# Nanobody substitutions at the surface of a Photobacterium YqcC-like domain

The nanobody covers a surface of helices and loops on a YqcC-like domain-containing protein from Photobacterium. Part of this surface is aromatic and hydrophobic, while an adjoining stretch is rich in glutamate. None of the binders described here has been made or assayed, so all structures and effects on binding are predictions.

Target sequence: MDRARHCHQLLEKLATVLQENGYWETKSPSVEALSSSQPFAIDTLRCEQWLQWVFIPKLSHLIAMNMALPAAFEISPYVEEAMKEAKGLVAILAVTRELDQLFKSK

Starting nanobody: QVQLVESGGALVQPGGSLRLSCAASGFTSGLPFASWYRQAPGKEREWVAAIDIYRGTTSYEDSVKGRFTISRDDARNTVYLQMNSLKPEDTAVYYCARISLEGFLTDRYWGQGTQVTVSS

Predicted starting complex, target first:
Amino acid sequence: MDRARHCHQLLEKLATVLQENGYWETKSPSVEALSSSQPFAIDTLRCEQWLQWVFIPKLSHLIAMNMALPAAFEISPYVEEAMKEAKGLVAILAVTRELDQLFKSK
Amino acid sequence: QVQLVESGGALVQPGGSLRLSCAASGFTSGLPFASWYRQAPGKEREWVAAIDIYRGTTSYEDSVKGRFTISRDDARNTVYLQMNSLKPEDTAVYYCARISLEGFLTDRYWGQGTQVTVSS
């Protein structure tokens, strides 16, 4: 399976899990919050907001435009620490760990 | 580069108290989270407590709620675990964990651990 197709499937699964657990918002954060210079927009967005409004759209856009995907990323340790005691964390981590594995640096 | 040093582990009687410390050094970026984990003999490492430094919130595993308190001293870049009403079940090696963030990458760092033994 090509990596872009697999990534797309996992992003859809991640969006579904976020929706099922009540995290999916209908109103976008401000342009300022989305433009944070901090990693993971940690100063302006909650982890679930960063996933919905920054991570998923960015990778989905790259896939849709046939642009190069990141060579590597690893987001699960941040998700695990930022969402301690959060509803649905186990389900979210199951998907983000598959994404991390797909983008594991060589 | 990044170094975490735990201290404060000891042998104590049931009902006793201990305060663990985790001093961090060698970081070049912010330290948004600190967590304590523990590992009893023959068991997997388990989460105990966490502090989100950016948001100012704390969280605890159910079995330690009301007995353990995580706190910080920003001037010393140190995180603490105050453990009260200790039980034999709390016997474990306690590990401090921190993460660093850059771009879409996270790195998790562990200390060497400090032994807590609760026994009469």
């Amino acid at each position: 399976m090509d990596r872009a197709r697999h990534c797309h499937q996992l992003l859809e699964k991640l969006a579904t899990v976020l929706q099922e657990n009540g995290y999916w918002e209908t109103k976008s954060p401000s342009v300022e919050a989305l433009s944070s210079s901090q990693p993971f927009a940690i100063d302006t967005l909650r982890c679930e907001q960063w996933l919905q409004w920054v991570f998923i759209p960015k990778l989905s856009h790259l896939i849709a435009m046939n642009m190069a995907l990141p060579a590597a990323f690893e987001i699960s340790p941040y998700v695990e620490e930022a969402m301690k005691e959060a509803k649905g964390l186990v389900a979210i981590l199951a998907v983000t760990r598959e994404l991390d594995q797909l983008f594991k640096s060589k | 580069q990044v170094q975490l040093v735990e201290s404060g582990g000891a042998l104590v009687q049931p009902g006793g108290s201990l305060r663990l410390s985790c001093a961090a050094s060698g970081f070049t970026s912010g330290l948004p989270f600190a967590s304590w984990y523990r590992q009893a003999p023959g068991k997997e490492r388990e989460w105990v407590a966490a502090i989100d430094i950016y948001r100012g919130t704390t969280s605890y595993e159910d079995s330690v709620k009301g007995r353990f308190t995580i706190s910080r001293d920003d001037a010393r870049n140190t995180v603490y675990l105050q453990m009260n009403s200790l039980k034999p079940e709390d016997t474990a090696v306690y590990y401090c964990a921190r993460i660093s963030l850059e771009g879409f990458l996270t790195d998790r760092y562990w200390g060497q651990g400090t032994q807590v033994t609760v026994s009469s």

Residues are numbered sequentially along each chain, not by an antibody scheme. Each design is made from and compared with the template, meaning the best design so far, initially the starting nanobody.

Design 1. F33Y/F104W gives a predicted gain and becomes the template. In CDR3, W104 keeps the phenylalanine's contacts with target W50, F55, K58 and F73 and its backbone hydrogen bond to target E74, and also reaches target L59. In CDR1, Y33 stays against target Y78, E81 and A82 but loses I42. The larger indole may fill the hydrophobic patch better, although the two substitutions are not separated here.

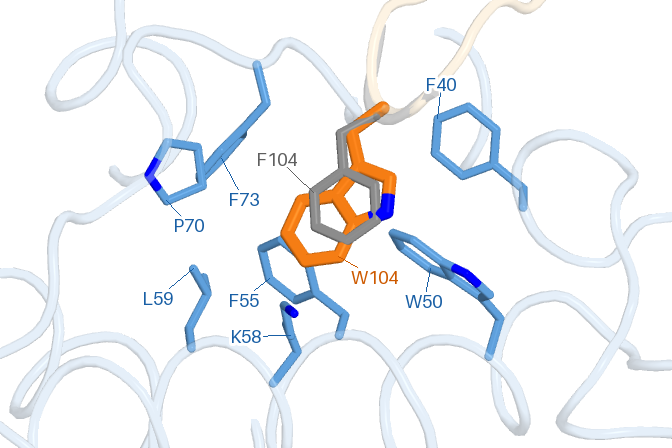
F104W beside target W50, F55, K58, L59 and F73, with the old side chain in gray, the new one in orange and target residues in blue. Only one of the repeated predictions is pictured each time, with dashes for its possible hydrogen bonds; only those that persist from model to model count as bonds in the text.

Design 2. P32G/Y33G is predicted to be strongly deleterious. In the template, binder P32 rests on target I42, and binder Y33 on target Y78, E81 and A82. The variant cannot be placed reliably, so its contacts are unknown. Glycines remove both side chains and probably loosen CDR1 as well.

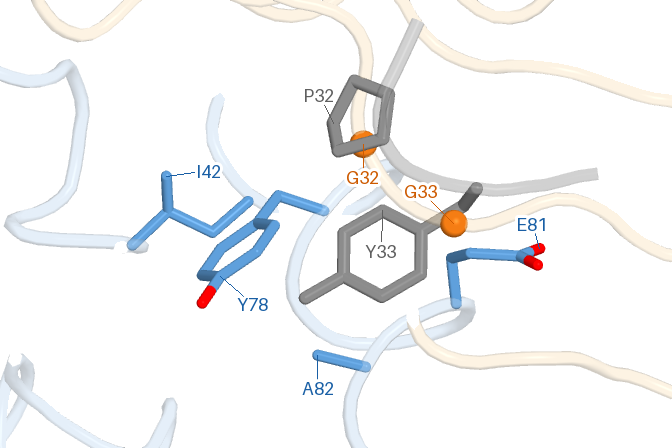
P32G/Y33G with target I42, Y78, E81 and A82.

Design 3. With W104F/L105Y, the modelled interaction gets weaker. Binder F104 falls short of target L59, while binder Y105 keeps the leucine's contact with target F73 and adds E74. A preference for tryptophan at 104 would fit both this result and design 1, but the tyrosine may carry its own cost.

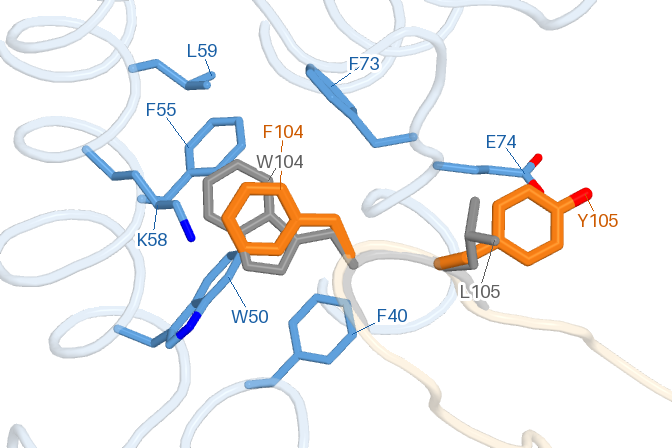
W104F/L105Y among target W50, F55, L59, F73 and E74.

Design 4. Y54F is predicted to be neutral, and the template keeps tyrosine. This CDR2 ring lies against target D43 in either form, and phenylalanine also touches target I42. The hydroxyl appears to contribute little in this template.

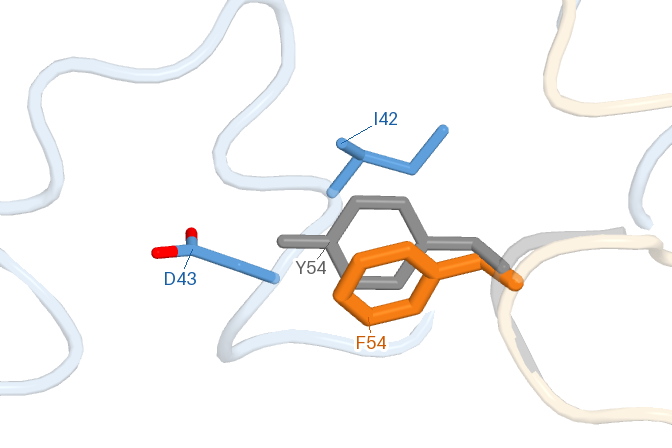
Y54F next to target I42 and D43.

Design 5. L101N is expected to reduce affinity. The CDR3 leucine contacts target P39, F40 and Y78, whereas asparagine retains only P39 and F40. Binder A50 also loses its contact with target K84. A polar amide is plausibly a poor match for these rings, where it gains no hydrogen bond to the target.

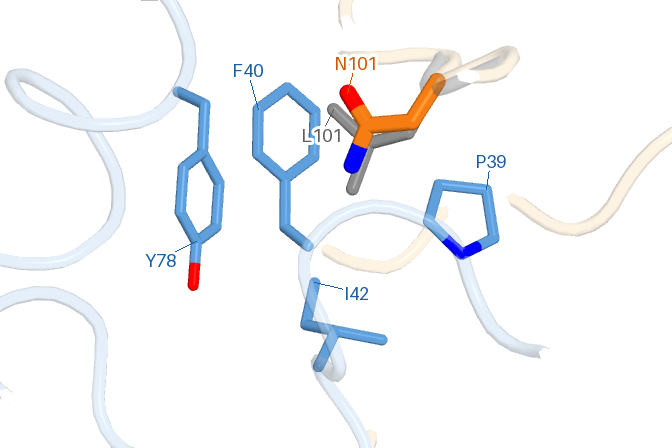
L101N with target P39, F40, I42 and Y78.

Design 6. I99L leaves the modelled interaction about as strong as before and is not adopted. In CDR3, leucine preserves the isoleucine's contacts with target Y78 and E81 and adds P77. The two isomers seem to offer comparable hydrophobic surfaces to this helix.

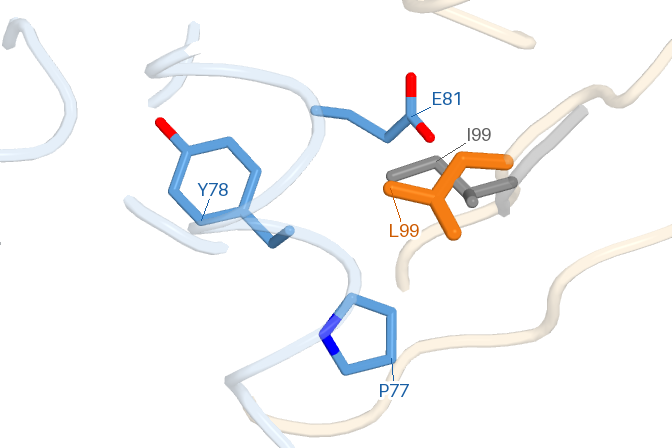
I99L alongside target P77, Y78 and E81.

Design 7. S35R brings a predicted loss. The CDR1 serine hydrogen-bonds to target E81. Arginine forms a salt bridge there instead, but also brings its positive charge close to target K84. In the binder framework, Y37 loses its hydrogen bonds to target E81 and K84, and W47 loses contact with target E85. Repulsion and crowding probably outweigh the new ion pair.

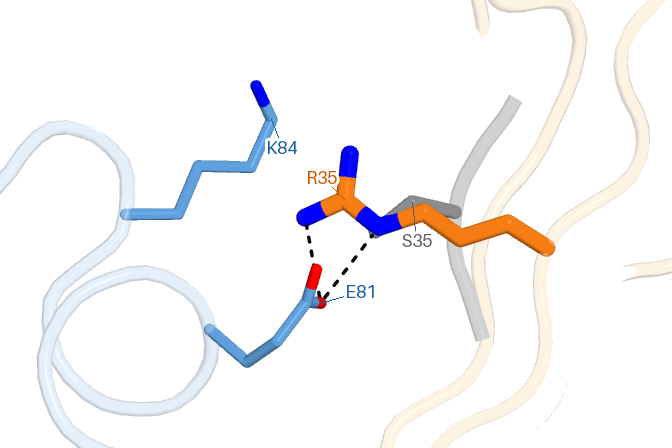
S35R with target E81 and K84.

Design 8. S35G/G103D is expected to hurt substantially. In the template, binder S35 bonds to target E81, and G103 in CDR3 only grazes target P39 and F40. No dependable binding geometry emerges for the variant. The missing serine hydroxyl could be responsible, as could a charged, less flexible residue in CDR3.

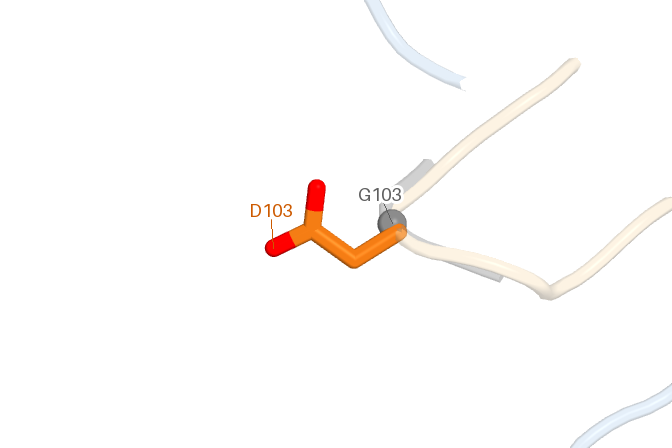
G103D, with no target residue near enough to be drawn.

Design 9. The modelled interaction gets much weaker with Y54F/R55M. In CDR2, R55 hydrogen-bonds to the backbone of target I42 and L45, whereas methionine finds no lasting contact. The ring at binder position 54 shifts from target D43 to I42, and binder R108 gains packing against target E81. Since Y54F alone is predicted to be neutral, losing the arginine's bonds is the likelier cause.

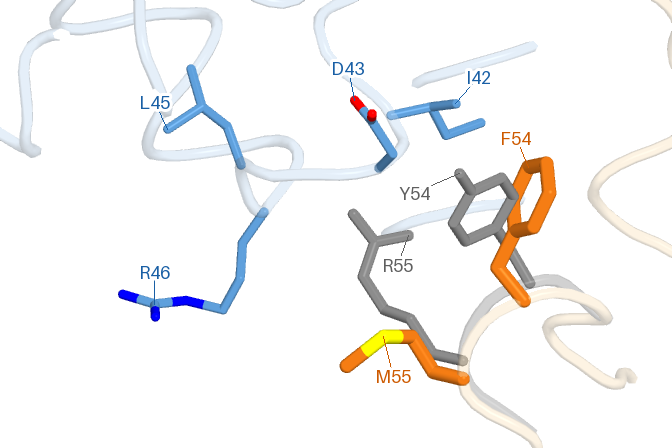
Y54F/R55M near target I42, D43, L45 and R46.

Design 10. L101V is predicted to be deleterious. Like asparagine, valine keeps target P39 and F40 but loses Y78, so polarity cannot be the whole explanation at this position. Elsewhere, binder R108 settles against target E81, and binder D107 approaches the like-charged target E74, which may be unfavorable.

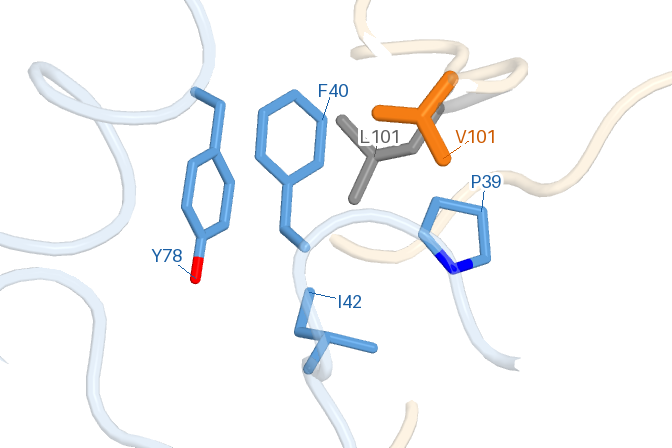
L101V with target P39, F40, I42 and Y78.

Design 11. L101A is expected to enhance affinity and is carried forward. Of the leucine's partners, alanine touches only target F40, and binder T106 also loses its packing against target Y78. However, binder L31 in CDR1 now meets target P39, F40 and I42. Asparagine, valine and alanine all give up target Y78, but only alanine brings in binder L31. Its small size may let the neighboring loop approach and more than repay the loss.

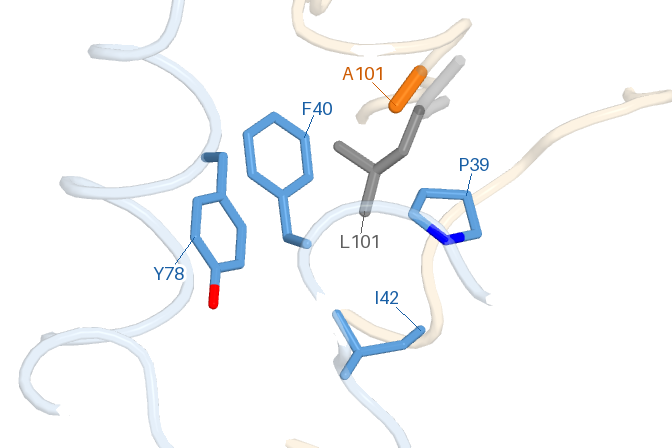
L101A with target P39, F40, I42 and Y78.

Design 12. G30L/P32V/L105I/T106S yields a predicted gain, and all four substitutions enter the template. In CDR1, L30 reaches target P39 where glycine has no stable partner, V32 keeps the contact with target I42, and L31 gives up its recently acquired contacts. In CDR3, I105 keeps target F73 but loses A72, while A101 gains target P39. Binder S106 retains the contact with target F40 and the bonds to the E74 backbone, exchanges packing against P77 for Y78, and adds a hydrogen bond to the Y78 backbone. That bond and the new leucine are plausible contributors, but no substitution can be credited individually.

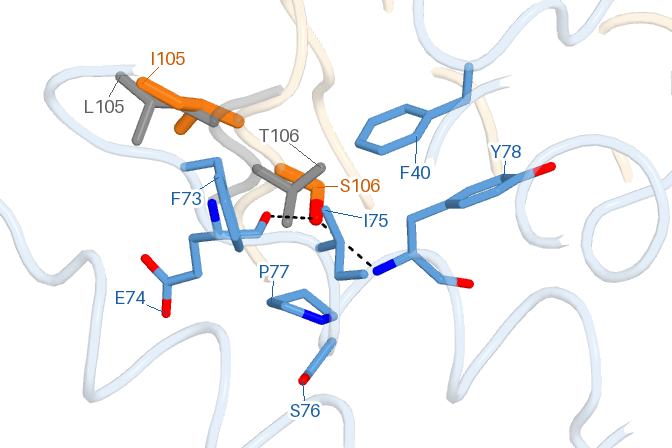
L105I/T106S with target F40, F73, E74, P77 and Y78.

Design 13. Y33F makes no appreciable difference to predicted affinity, so tyrosine stays. Both rings lie against target Y78, E81 and A82, suggesting that the hydroxyl is dispensable. This also points to W104 as the source of the gain in design 1, though the template has since changed.

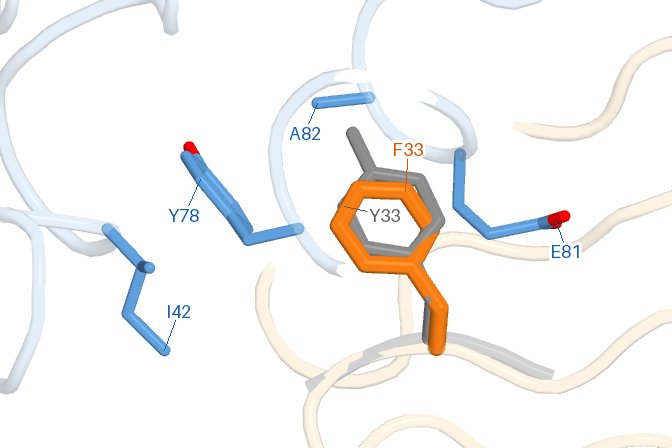
Y33F beside target I42, Y78, E81 and A82.

Design 14. Y33M/G103S is predicted to be neutral and is not retained. Methionine covers target Y78, E81 and A82 as tyrosine does, and serine, like glycine, merely brushes target P39 and F40. Binder R55 loses its bond to the backbone of target I42. Unless the substitutions offset each other, position 33 seems to accept a sizeable hydrophobic side chain without a ring.

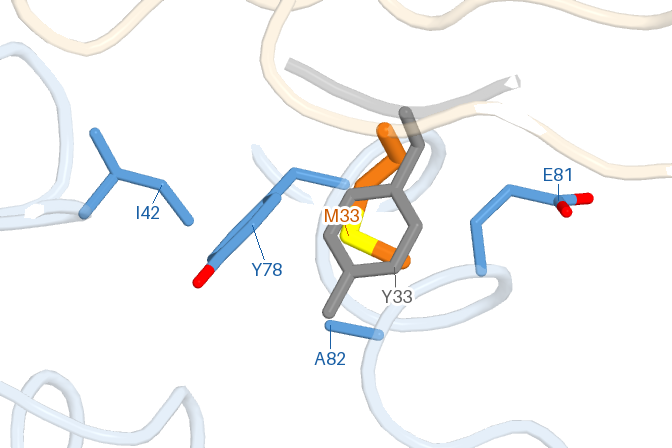
Y33M beside target I42, Y78, E81 and A82.

Design 15. Y54I/R108V produces a large predicted loss. In the template, binder Y54 rests against target I42 and D43, and R108 in CDR3 forms salt bridges with target E80 and E81. The variant's placement is uncertain. Valine cannot pair with those glutamates, which is a plausible cause, but replacing the CDR2 ring may also matter.

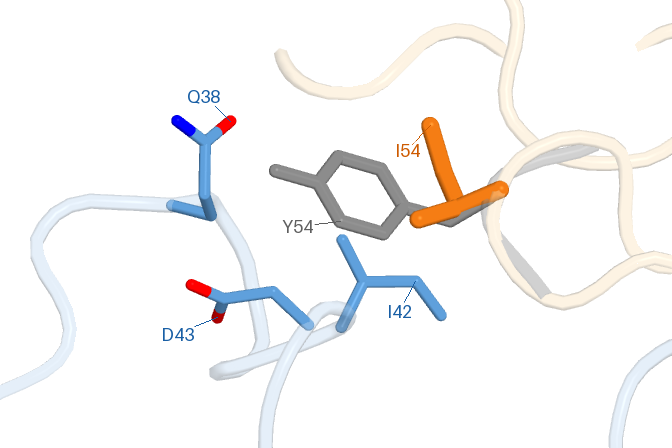
Y54I laid onto the template's pose, with target Q38, I42 and D43.

Design 16. With D52R the modelled interaction gets stronger, and this design becomes the template. The CDR2 aspartate has no persistent target contact. Arginine lies against target I42 and hydrogen-bonds to target Y78 and the backbone of I42 and L45, taking over the backbone bonds from binder R55. Binder I53 now touches target I42, and binder Y54 bonds to target Q38. Arginine donors suit backbone carbonyls, and position 52 may serve better than 55 because it engages both loop and helix.

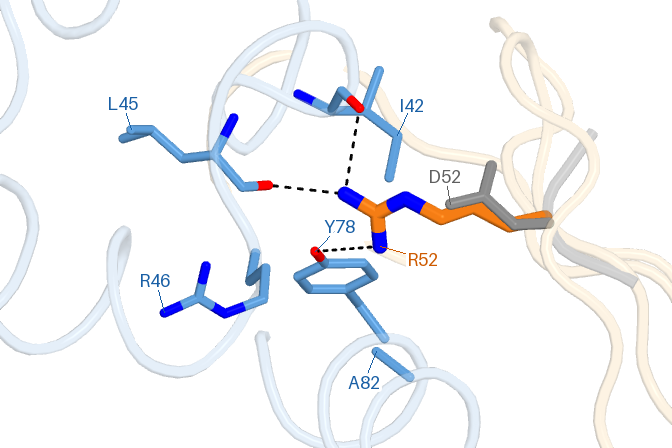
D52R among target I42, L45, R46, Y78 and A82.

Design 17. W104Y/S106Y is expected to reduce affinity sharply. In the template, binder W104 occupies the patch around target W50, F55, L59 and F73, while binder S106 bonds to the backbone of target E74 and Y78. The variant has no trustworthy modelled arrangement. Tyrosine may be too bulky at 106, a poorer fit than tryptophan at 104, or both.

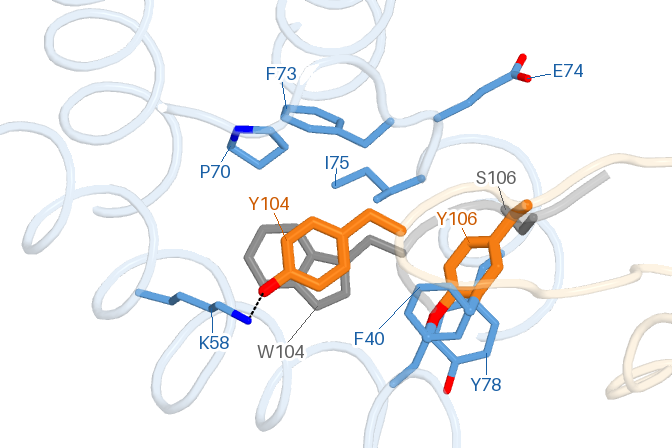
W104Y/S106Y with target F40, K58, F73, E74 and Y78.

Design 18. Y33R/R108D is predicted to be severely deleterious. The complex is too uncertain for new contacts to be assigned. Aspartate at binder position 108 would replace the salt bridges to target E80 and E81 with repulsion, and arginine at 33 may disturb the packing against target Y78 and A82. Both designs that remove R108 fare badly, although neither isolates it.

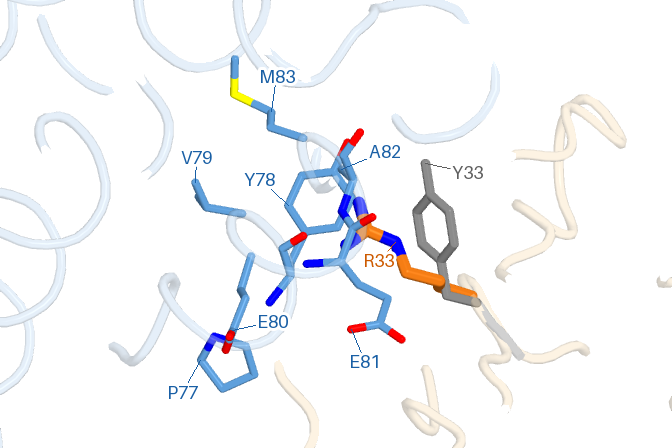
Y33R laid onto the template's pose, with target Y78, E80, E81 and A82 and their neighbors.

The best design overall is design 16, which is predicted to bind much more strongly than the starting nanobody. It carries G30L/P32V/F33Y/D52R/L101A/F104W/L105I/T106S.

Final sequence: QVQLVESGGALVQPGGSLRLSCAASGFTSLLVYASWYRQAPGKEREWVAAIRIYRGTTSYEDSVKGRFTISRDDARNTVYLQMNSLKPEDTAVYYCARISAEGWISDRYWGQGTQVTVSS

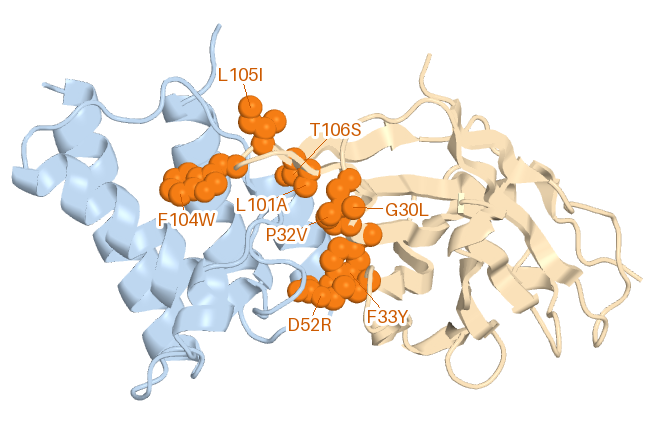
The whole final complex, with the target in pale blue, the binder in pale orange and side chains that differ from the start as orange spheres.

Against this target, the predictions favor a CDR3 that combines hydrophobic packing with backbone hydrogen bonds. Tryptophan at binder position 104 covers the patch formed by target W50, F55, L59 and F73, and a small hydroxyl-bearing residue at 106 bonds to the target backbone at E74 and Y78. Alanine is the best residue tried at 101, while 99 accepts isoleucine or leucine. In CDR1, the favored design has aliphatic residues at 30 and 32 against target P39 and I42, and a large, mostly hydrophobic residue at 33.

Among polar contacts, the predictions favor a CDR2 arginine, preferably at 52, that bonds to the backbone of target I42 and L45. They also favor keeping binder S35 and Y37 beside target E81, and binder R108 opposite target E80 and E81. The single substitutions to avoid are arginine at 35 and asparagine or valine at 101. On the less certain evidence of paired substitutions, the predictions also disfavor glycine at the CDR1 contact positions 32, 33 and 35, aspartate at 103, smaller rings at 104, a bulky residue at 106, and loss of the positive charge at 108.